The starting design is a nanobody modelled against a bacterial polymerase nucleotidyl transferase domain-containing protein, with all three of its binding loops touching the target.

Target sequence: MNHAILSPHRLQTLLKDFLARHGEEYHLLALGYFGSYARGEATPDSDVDVVFKTDKPDLFVTAMMKQDIEAMLNRPVDVVRLRDKMNPGLKSRIEQEAIYV

Starting nanobody: QVQLVETGGGLVQPGGSLRLSCTASGFTFDAPTENWVRQAPGKGLEWLSSIFEYSGYKLYADSVKGRFTISRDNAKNTLYLQMNSLQPDDTAVYFCAKGSWIGNGPRYDYWGQGTQVTVSS

A model of the two together, with the target as the first chain:
Amino acid sequence: MNHAILSPHRLQTLLKDFLARHGEEYHLLALGYFGSYARGEATPDSDVDVVFKTDKPDLFVTAMMKQDIEAMLNRPVDVVRLRDKMNPGLKSRIEQEAIYV
Amino acid sequence: QVQLVETGGGLVQPGGSLRLSCTASGFTFDAPTENWVRQAPGKGLEWLSSIFEYSGYKLYADSVKGRFTISRDNAKNTLYLQMNSLQPDDTAVYFCAKGSWIGNGPRYDYWGQGTQVTVSS
């Protein structure tokens, strides 16, 4: 089956499933998406921008989560940890448009 | 469909405490947050607190931080708001709501009927 088209509804469903199955493993307080998929502007070439919040940040765990989500969505994923100190432009975009599951 | 029913409102003196309850029946797939919102007479809606259903992550408005505590009892499918140090300005109808979280704030897709809280001497 061809998975070249990822609808926002399917993205929401898959991220919701991921959170339910793996949220505790990855210490997730919140999980969502932003960027072109949240704005309704995604193309088949678009990466998926994922935002998460955790109380136990760990770069290795984050890298493993990125790989798992990329496998689930069959396309490139950028994962961003939401935190108090971060790039202000990126934080502003997340605060304006991120859709949490 | 989901139904939300608030209880626990009433009349209380300044400095007093109340515990609000919101019991849910039915199911939602698309409402990851549970929220407390109030509306004072002649005013708009004021967000007070949210809890994320999966993680238990809690958020509070600055106006109630330290005085109000959100929690839930999963066995009873009930959301709570413990309100301490109540003042006359806390007089309002209090609603529970379920919905999504977009950007830095909640959206409210399902509402209870509200429960009146009156704080007066």

All structures and binding outcomes here are computed rather than measured. Residues are numbered sequentially along each chain, not by an antibody scheme.

In the nanobody's first loop, CDR1, the backbone of Phe29 hydrogen-bonds to target Lys16, and Pro32 rests on target Val101. In CDR2, Phe52 meets target Ala30, Tyr54 lies against target Leu19, and Ser55 and Tyr57 share target Leu29. In CDR3, Trp101, Gly103 and Asn104 pair backbone to backbone with target Tyr100, Ala98 and Glu95, respectively. Each variant is made from, and compared with, the best design so far, called the reference.

Would G103S make the nanobody worse or better at binding? Its Gly103 makes a backbone hydrogen bond with target Ala98.

Prediction: Far worse. The serine variant has no reliable bound arrangement. Serine has the same backbone bonding groups, so the trouble may be limited room or a loop shape that favors glycine.

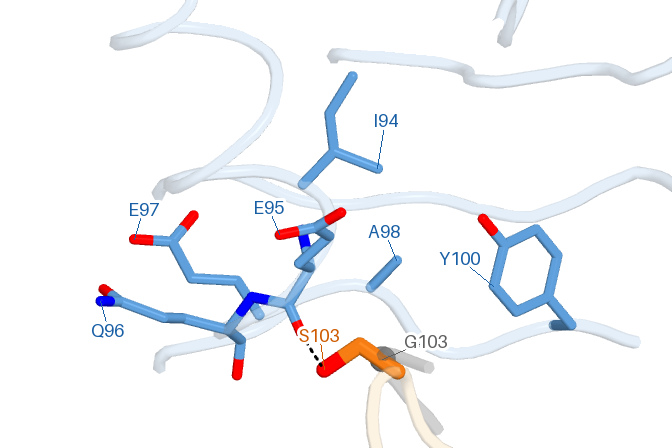
G103S near target Glu95, Ala98 and Tyr100, with the old side chain in gray, the new one in orange and target residues in blue. These views use one predicted model apiece and draw its polar contacts as dashes; only those that persist from model to model count as bonds in the text.

Is the Y54H variant a worse binder than the reference? The nanobody's Tyr54 leans on Leu19, in a target helix.

Prediction: Yes, much worse. No convincing complex emerges. Histidine is smaller and more polar than tyrosine, which probably makes it a poor partner for a hydrophobic leucine.

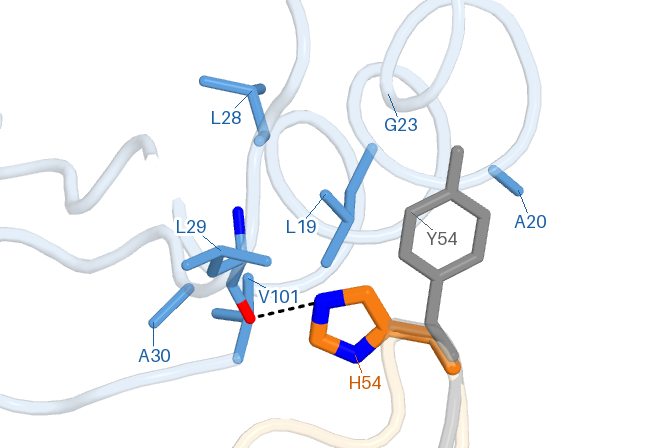
Y54H with target Leu19, Ala20 and Leu28.

Does I102Q strengthen or weaken the complex? Ile102, in CDR3, only grazes target Glu97, Ala98 and Ile99.

Prediction: It weakens it greatly, leaving the nanobody's placement uncertain. Such light contacts do not explain so large a loss, though the branched, nonpolar isoleucine may help shape the loop.

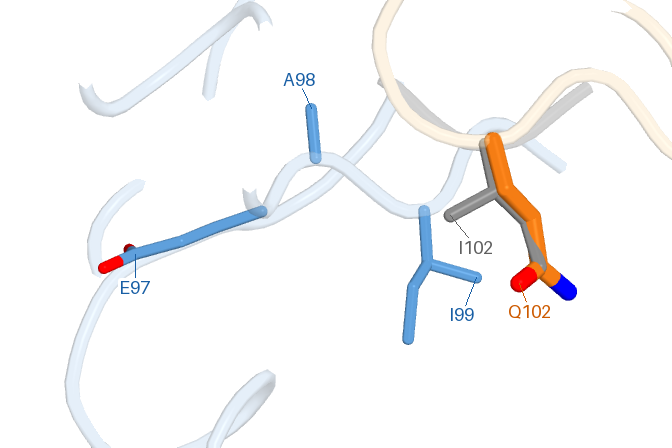
I102Q beside target Glu97, Ala98 and Ile99.

Would G103K help or hurt binding? It puts a long, positively charged side chain on the nanobody residue whose backbone pairs with target Ala98.

Prediction: It hurts badly. The variant cannot be placed with confidence. Target Glu95 and Glu97 might seem inviting to a lysine, but any attraction apparently fails to make up for losing glycine.

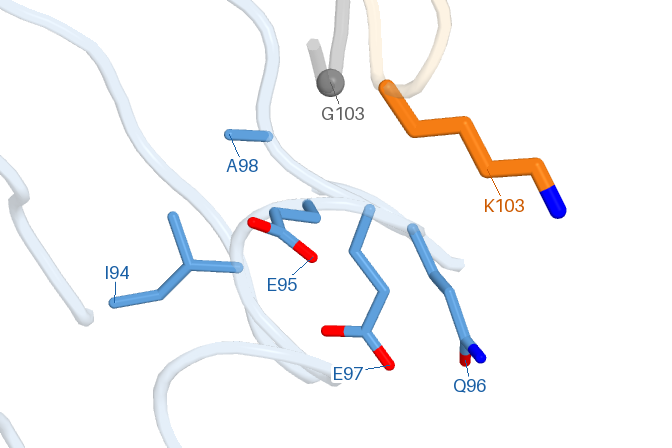
G103K near target Glu95, Glu97 and Ala98.

Does the G103R variant bind less well than the reference? Arginine, with its broad, charged tip, replaces the same glycine opposite target Ala98.

Prediction: Yes, far less well, with no dependable bound structure. Since little serine fares poorly too, the likely problem is having a side chain here at all. The starting design is still the reference.

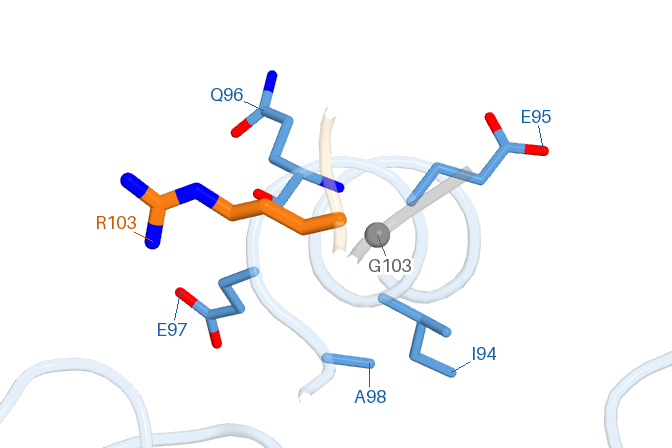
G103R laid onto the earlier design's pose, near target Glu95, Glu97 and Ala98.

Does Y54L tighten or loosen the complex? It trades the nanobody's aromatic ring against target Leu19 for a branched aliphatic group.

Prediction: It tightens it greatly, and this variant becomes the reference. Leu54 keeps the contact with target Leu19 and also nestles against Lys16 and Ala20 on the same helix. A compact, nonpolar side chain probably fits this surface better, since even lysine offers a hydrocarbon stem to lean on.

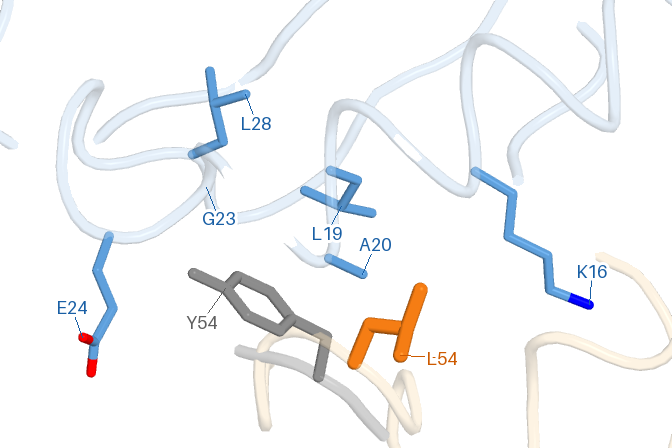
Y54L with target Lys16, Leu19 and Ala20.

Would G103L make the new reference a worse or a better binder? Its Gly103 still shares a backbone hydrogen bond with target Ala98.

Prediction: Much worse. How this variant would sit is unresolved. A hydrophobic side chain does as poorly as the polar and charged ones, which points toward a geometric constraint.

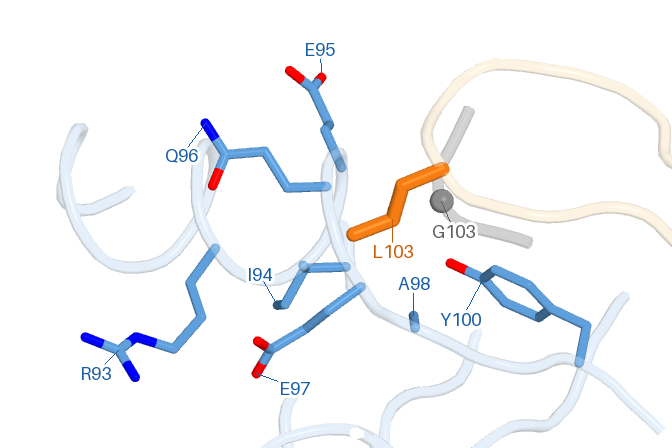
G103L laid onto the earlier design's pose, near target Ile94, Ala98 and Tyr100.

With Leu54 in place, is a G103R variant worse than the reference? The substitution removes the glycine that pairs with target Ala98.

Prediction: Yes, far worse, and no trustworthy complex appears. A better fit in CDR2 does not seem to compensate for disturbing CDR3.

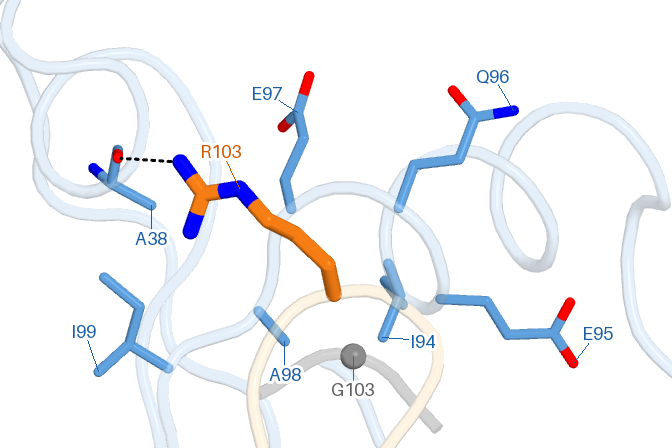
G103R among target Glu95, Glu97, Ala98 and Ile99.

Does P32I strengthen or weaken binding? Pro32, in CDR1, touches Val101 at the end of the target chain.

Prediction: It does neither, so the reference keeps proline. Ile32 also rests on target Val101, suggesting that one nonpolar contact simply stands in for another.

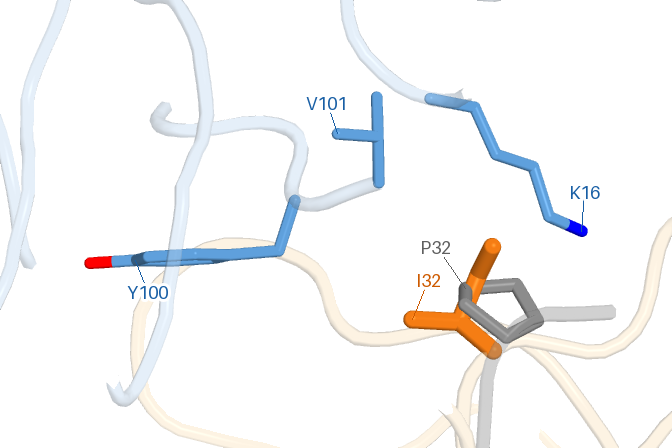
P32I with target Lys16, Tyr100 and Val101.

Would W101G leave the nanobody binding worse or better? Its Trp101 lies against target Tyr100, and their backbones share a hydrogen bond.

Prediction: Worse. Gly101 only brushes target Ala98 and Tyr100, and the nanobody shifts. Its Pro32 and Phe52 now touch target Tyr100, and its Ser100 takes over the backbone bond, but Gly103 and Asn104 lose their bonds to target Ala98 and Glu95. The tryptophan probably helps hold CDR3 in register.

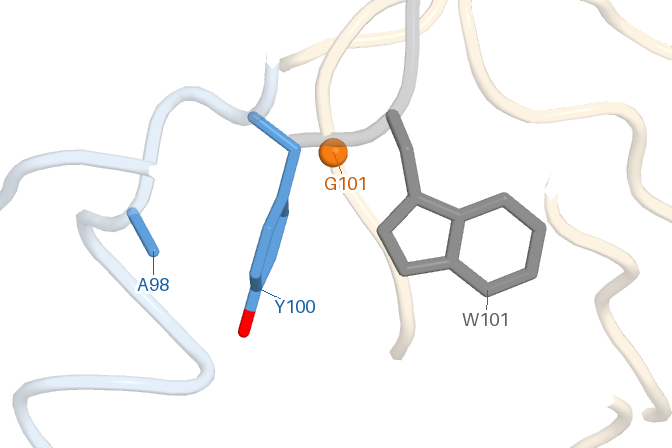
W101G beside target Ala98 and Tyr100.

Is the L54D variant a poorer binder than the reference? The nanobody's Leu54 sits against target Lys16, Leu19 and Ala20.

Prediction: Yes, far poorer, with no credible placement on the target. Aspartate could in principle pair with the lysine, but burying a charge against leucine and alanine likely costs much more than that would return.

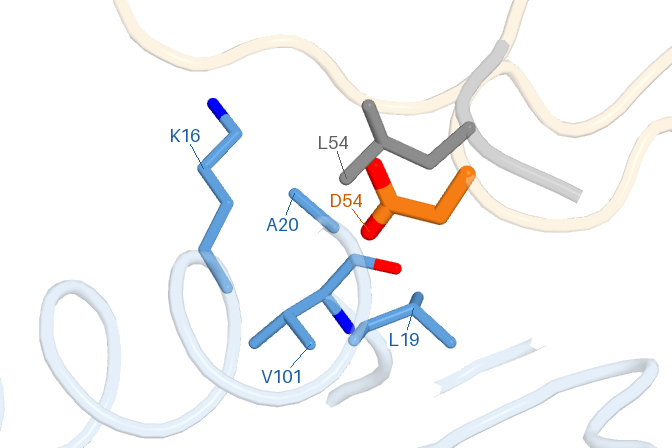
L54D laid onto the earlier design's pose, with target Lys16, Leu19 and Ala20.

Does N104Y make the complex stronger or weaker? Asn104, in CDR3, bonds through its backbone to that of Glu95, in a target helix.

Prediction: Much weaker. The bound structure is too uncertain to read contacts from. A bulky ring may be hard to accommodate here, or asparagine may support a turn that tyrosine adopts less readily.

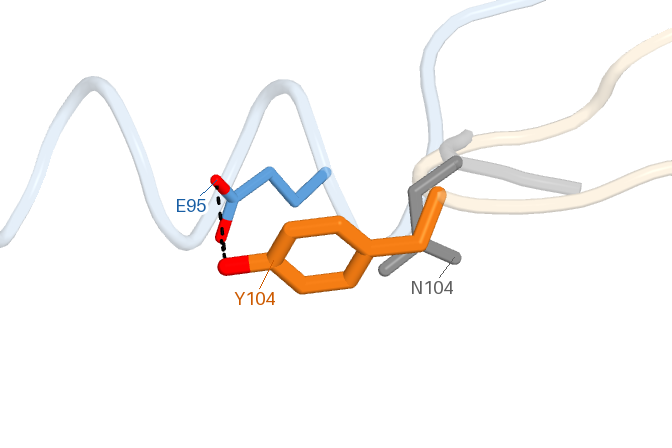
N104Y next to target Glu95.

Would P32A worsen or improve binding? It swaps the nanobody's proline ring, which contacts target Val101, for a methyl group.

Prediction: It improves it, and Ala32 joins Leu54 in the reference. Alanine still touches target Val101, while nanobody Phe29 gains a contact with target His9 and the backbone of nanobody Ala31 gains a hydrogen bond to target Lys16. A small residue free of proline's constraint may let the rest of CDR1 settle against the helix.

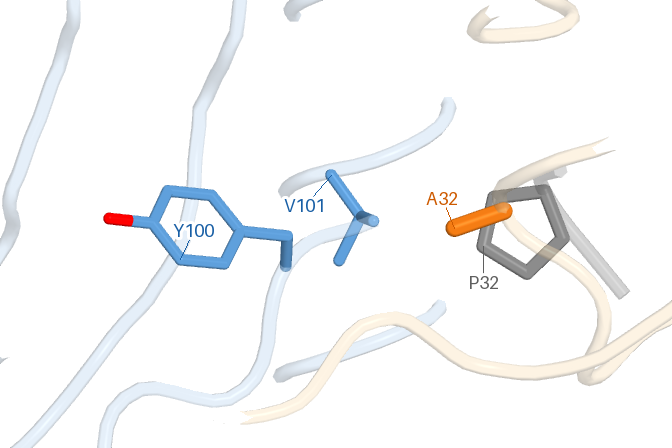
P32A near target Tyr100 and Val101.

Is the N104H variant worse at binding than this reference? Histidine replaces the asparagine whose backbone pairs with target Glu95.

Prediction: Yes, it is worse. His104 keeps that bond and even adds another to the backbone of target Glu95, so the contacts do not explain the loss. As with tyrosine, a ring may suit this part of the loop less well than asparagine does.

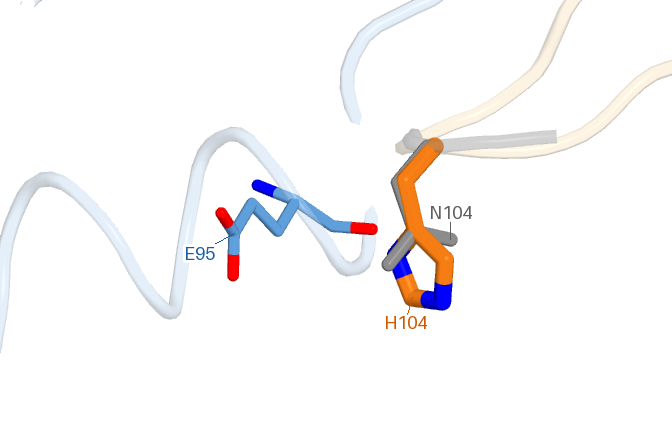
N104H next to target Glu95.

Does A32L strengthen or weaken the complex? It enlarges the nanobody side chain that meets target Val101.

Prediction: It weakens it sharply. Leu32 finds no lasting contact, and nanobody Phe29 loses its hold on target His9 and Thr13 along with its backbone bond to Lys16. Leucine seems to push CDR1 out of place. Shape probably matters as well as size, since the equally large isoleucine matches proline here.

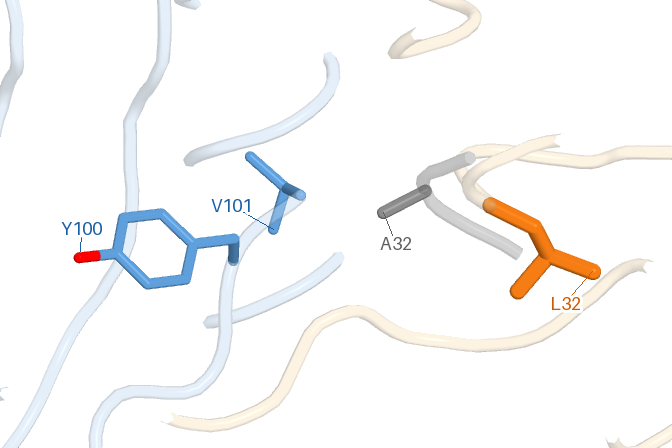
A32L near target Tyr100 and Val101.

Would A31T make binding worse or better? The nanobody's Ala31 hydrogen-bonds to target Lys16 through its backbone.

Prediction: Neither, and alanine stays. Thr31 keeps the bond, which needs no particular side chain. Nanobody Glu53 gains a salt bridge with target Lys16, and Leu54 recovers a contact with target Ala20 that the current reference lacks, but these bring no clear predicted benefit.

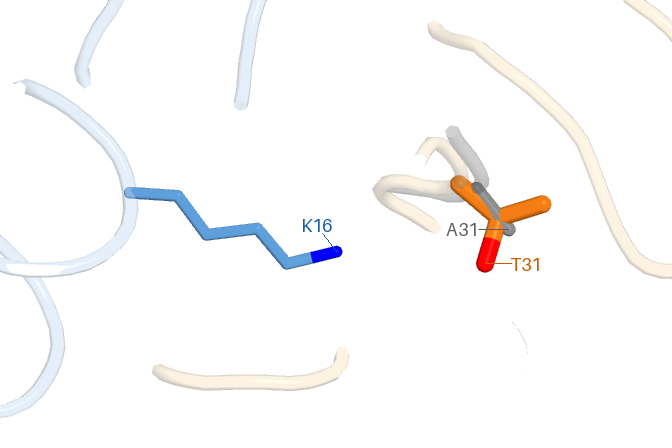
A31T beside target Lys16.

Is the F29Y variant a weaker binder than the reference? The nanobody's Phe29 lies along target His9, Gln12, Thr13 and Lys16, with its backbone bonded to that lysine.

Prediction: No, it is about equivalent, and the reference is unchanged. Tyr29 keeps the bond and the contacts with target Thr13 and Lys16, though not those with His9 and Gln12. The retained interactions may be the ones that matter most.

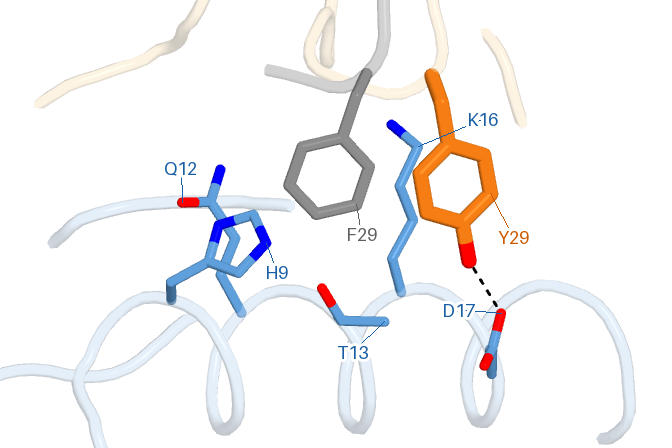
F29Y with target His9, Gln12, Thr13 and Lys16.

The best design overall carries Y54L and P32A. Its interface is modelled with confidence, and it is predicted to bind far better than the starting nanobody.

Final nanobody: QVQLVETGGGLVQPGGSLRLSCTASGFTFDAATENWVRQAPGKGLEWLSSIFELSGYKLYADSVKGRFTISRDNAKNTLYLQMNSLQPDDTAVYFCAKGSWIGNGPRYDYWGQGTQVTVSS

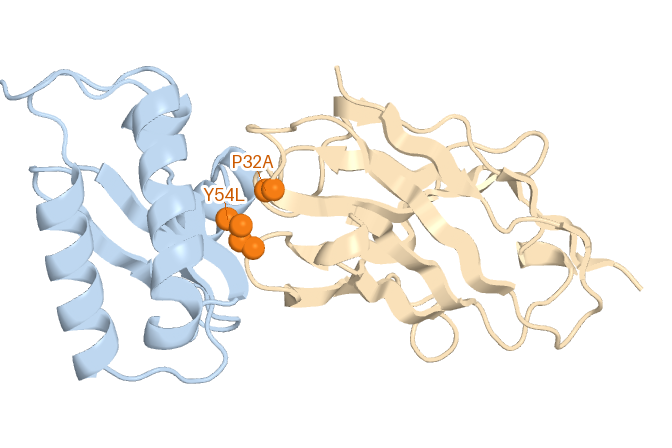
The whole final complex, with the target in pale blue, the nanobody in pale orange and the side chains changed by P32A and Y54L as orange spheres.

Against this target, the predictions favor a binder that combines nonpolar packing on the helix around Lys16 and Leu19 with backbone pairing along the stretch from Glu95 to Tyr100. Nanobody position 54 does best with a compact hydrophobic residue: leucine far outdoes tyrosine, while histidine and aspartate are best avoided. Position 32 favors little alanine over proline or isoleucine, and leucine is very costly there. Position 29 accepts phenylalanine or tyrosine, and position 31 alanine or threonine. The nanobody's Phe52, Ser55 and Tyr57 also line the interface, but their preferences are untested.

In CDR3, the predictions favor keeping the large ring of Trp101, the branched side chain of Ile102, the bare backbone of Gly103 and the small amide of Asn104. They argue against stripping the side chain from 101, putting glutamine at 102 or a ring at 104 and, most consistently, adding a side chain at 103.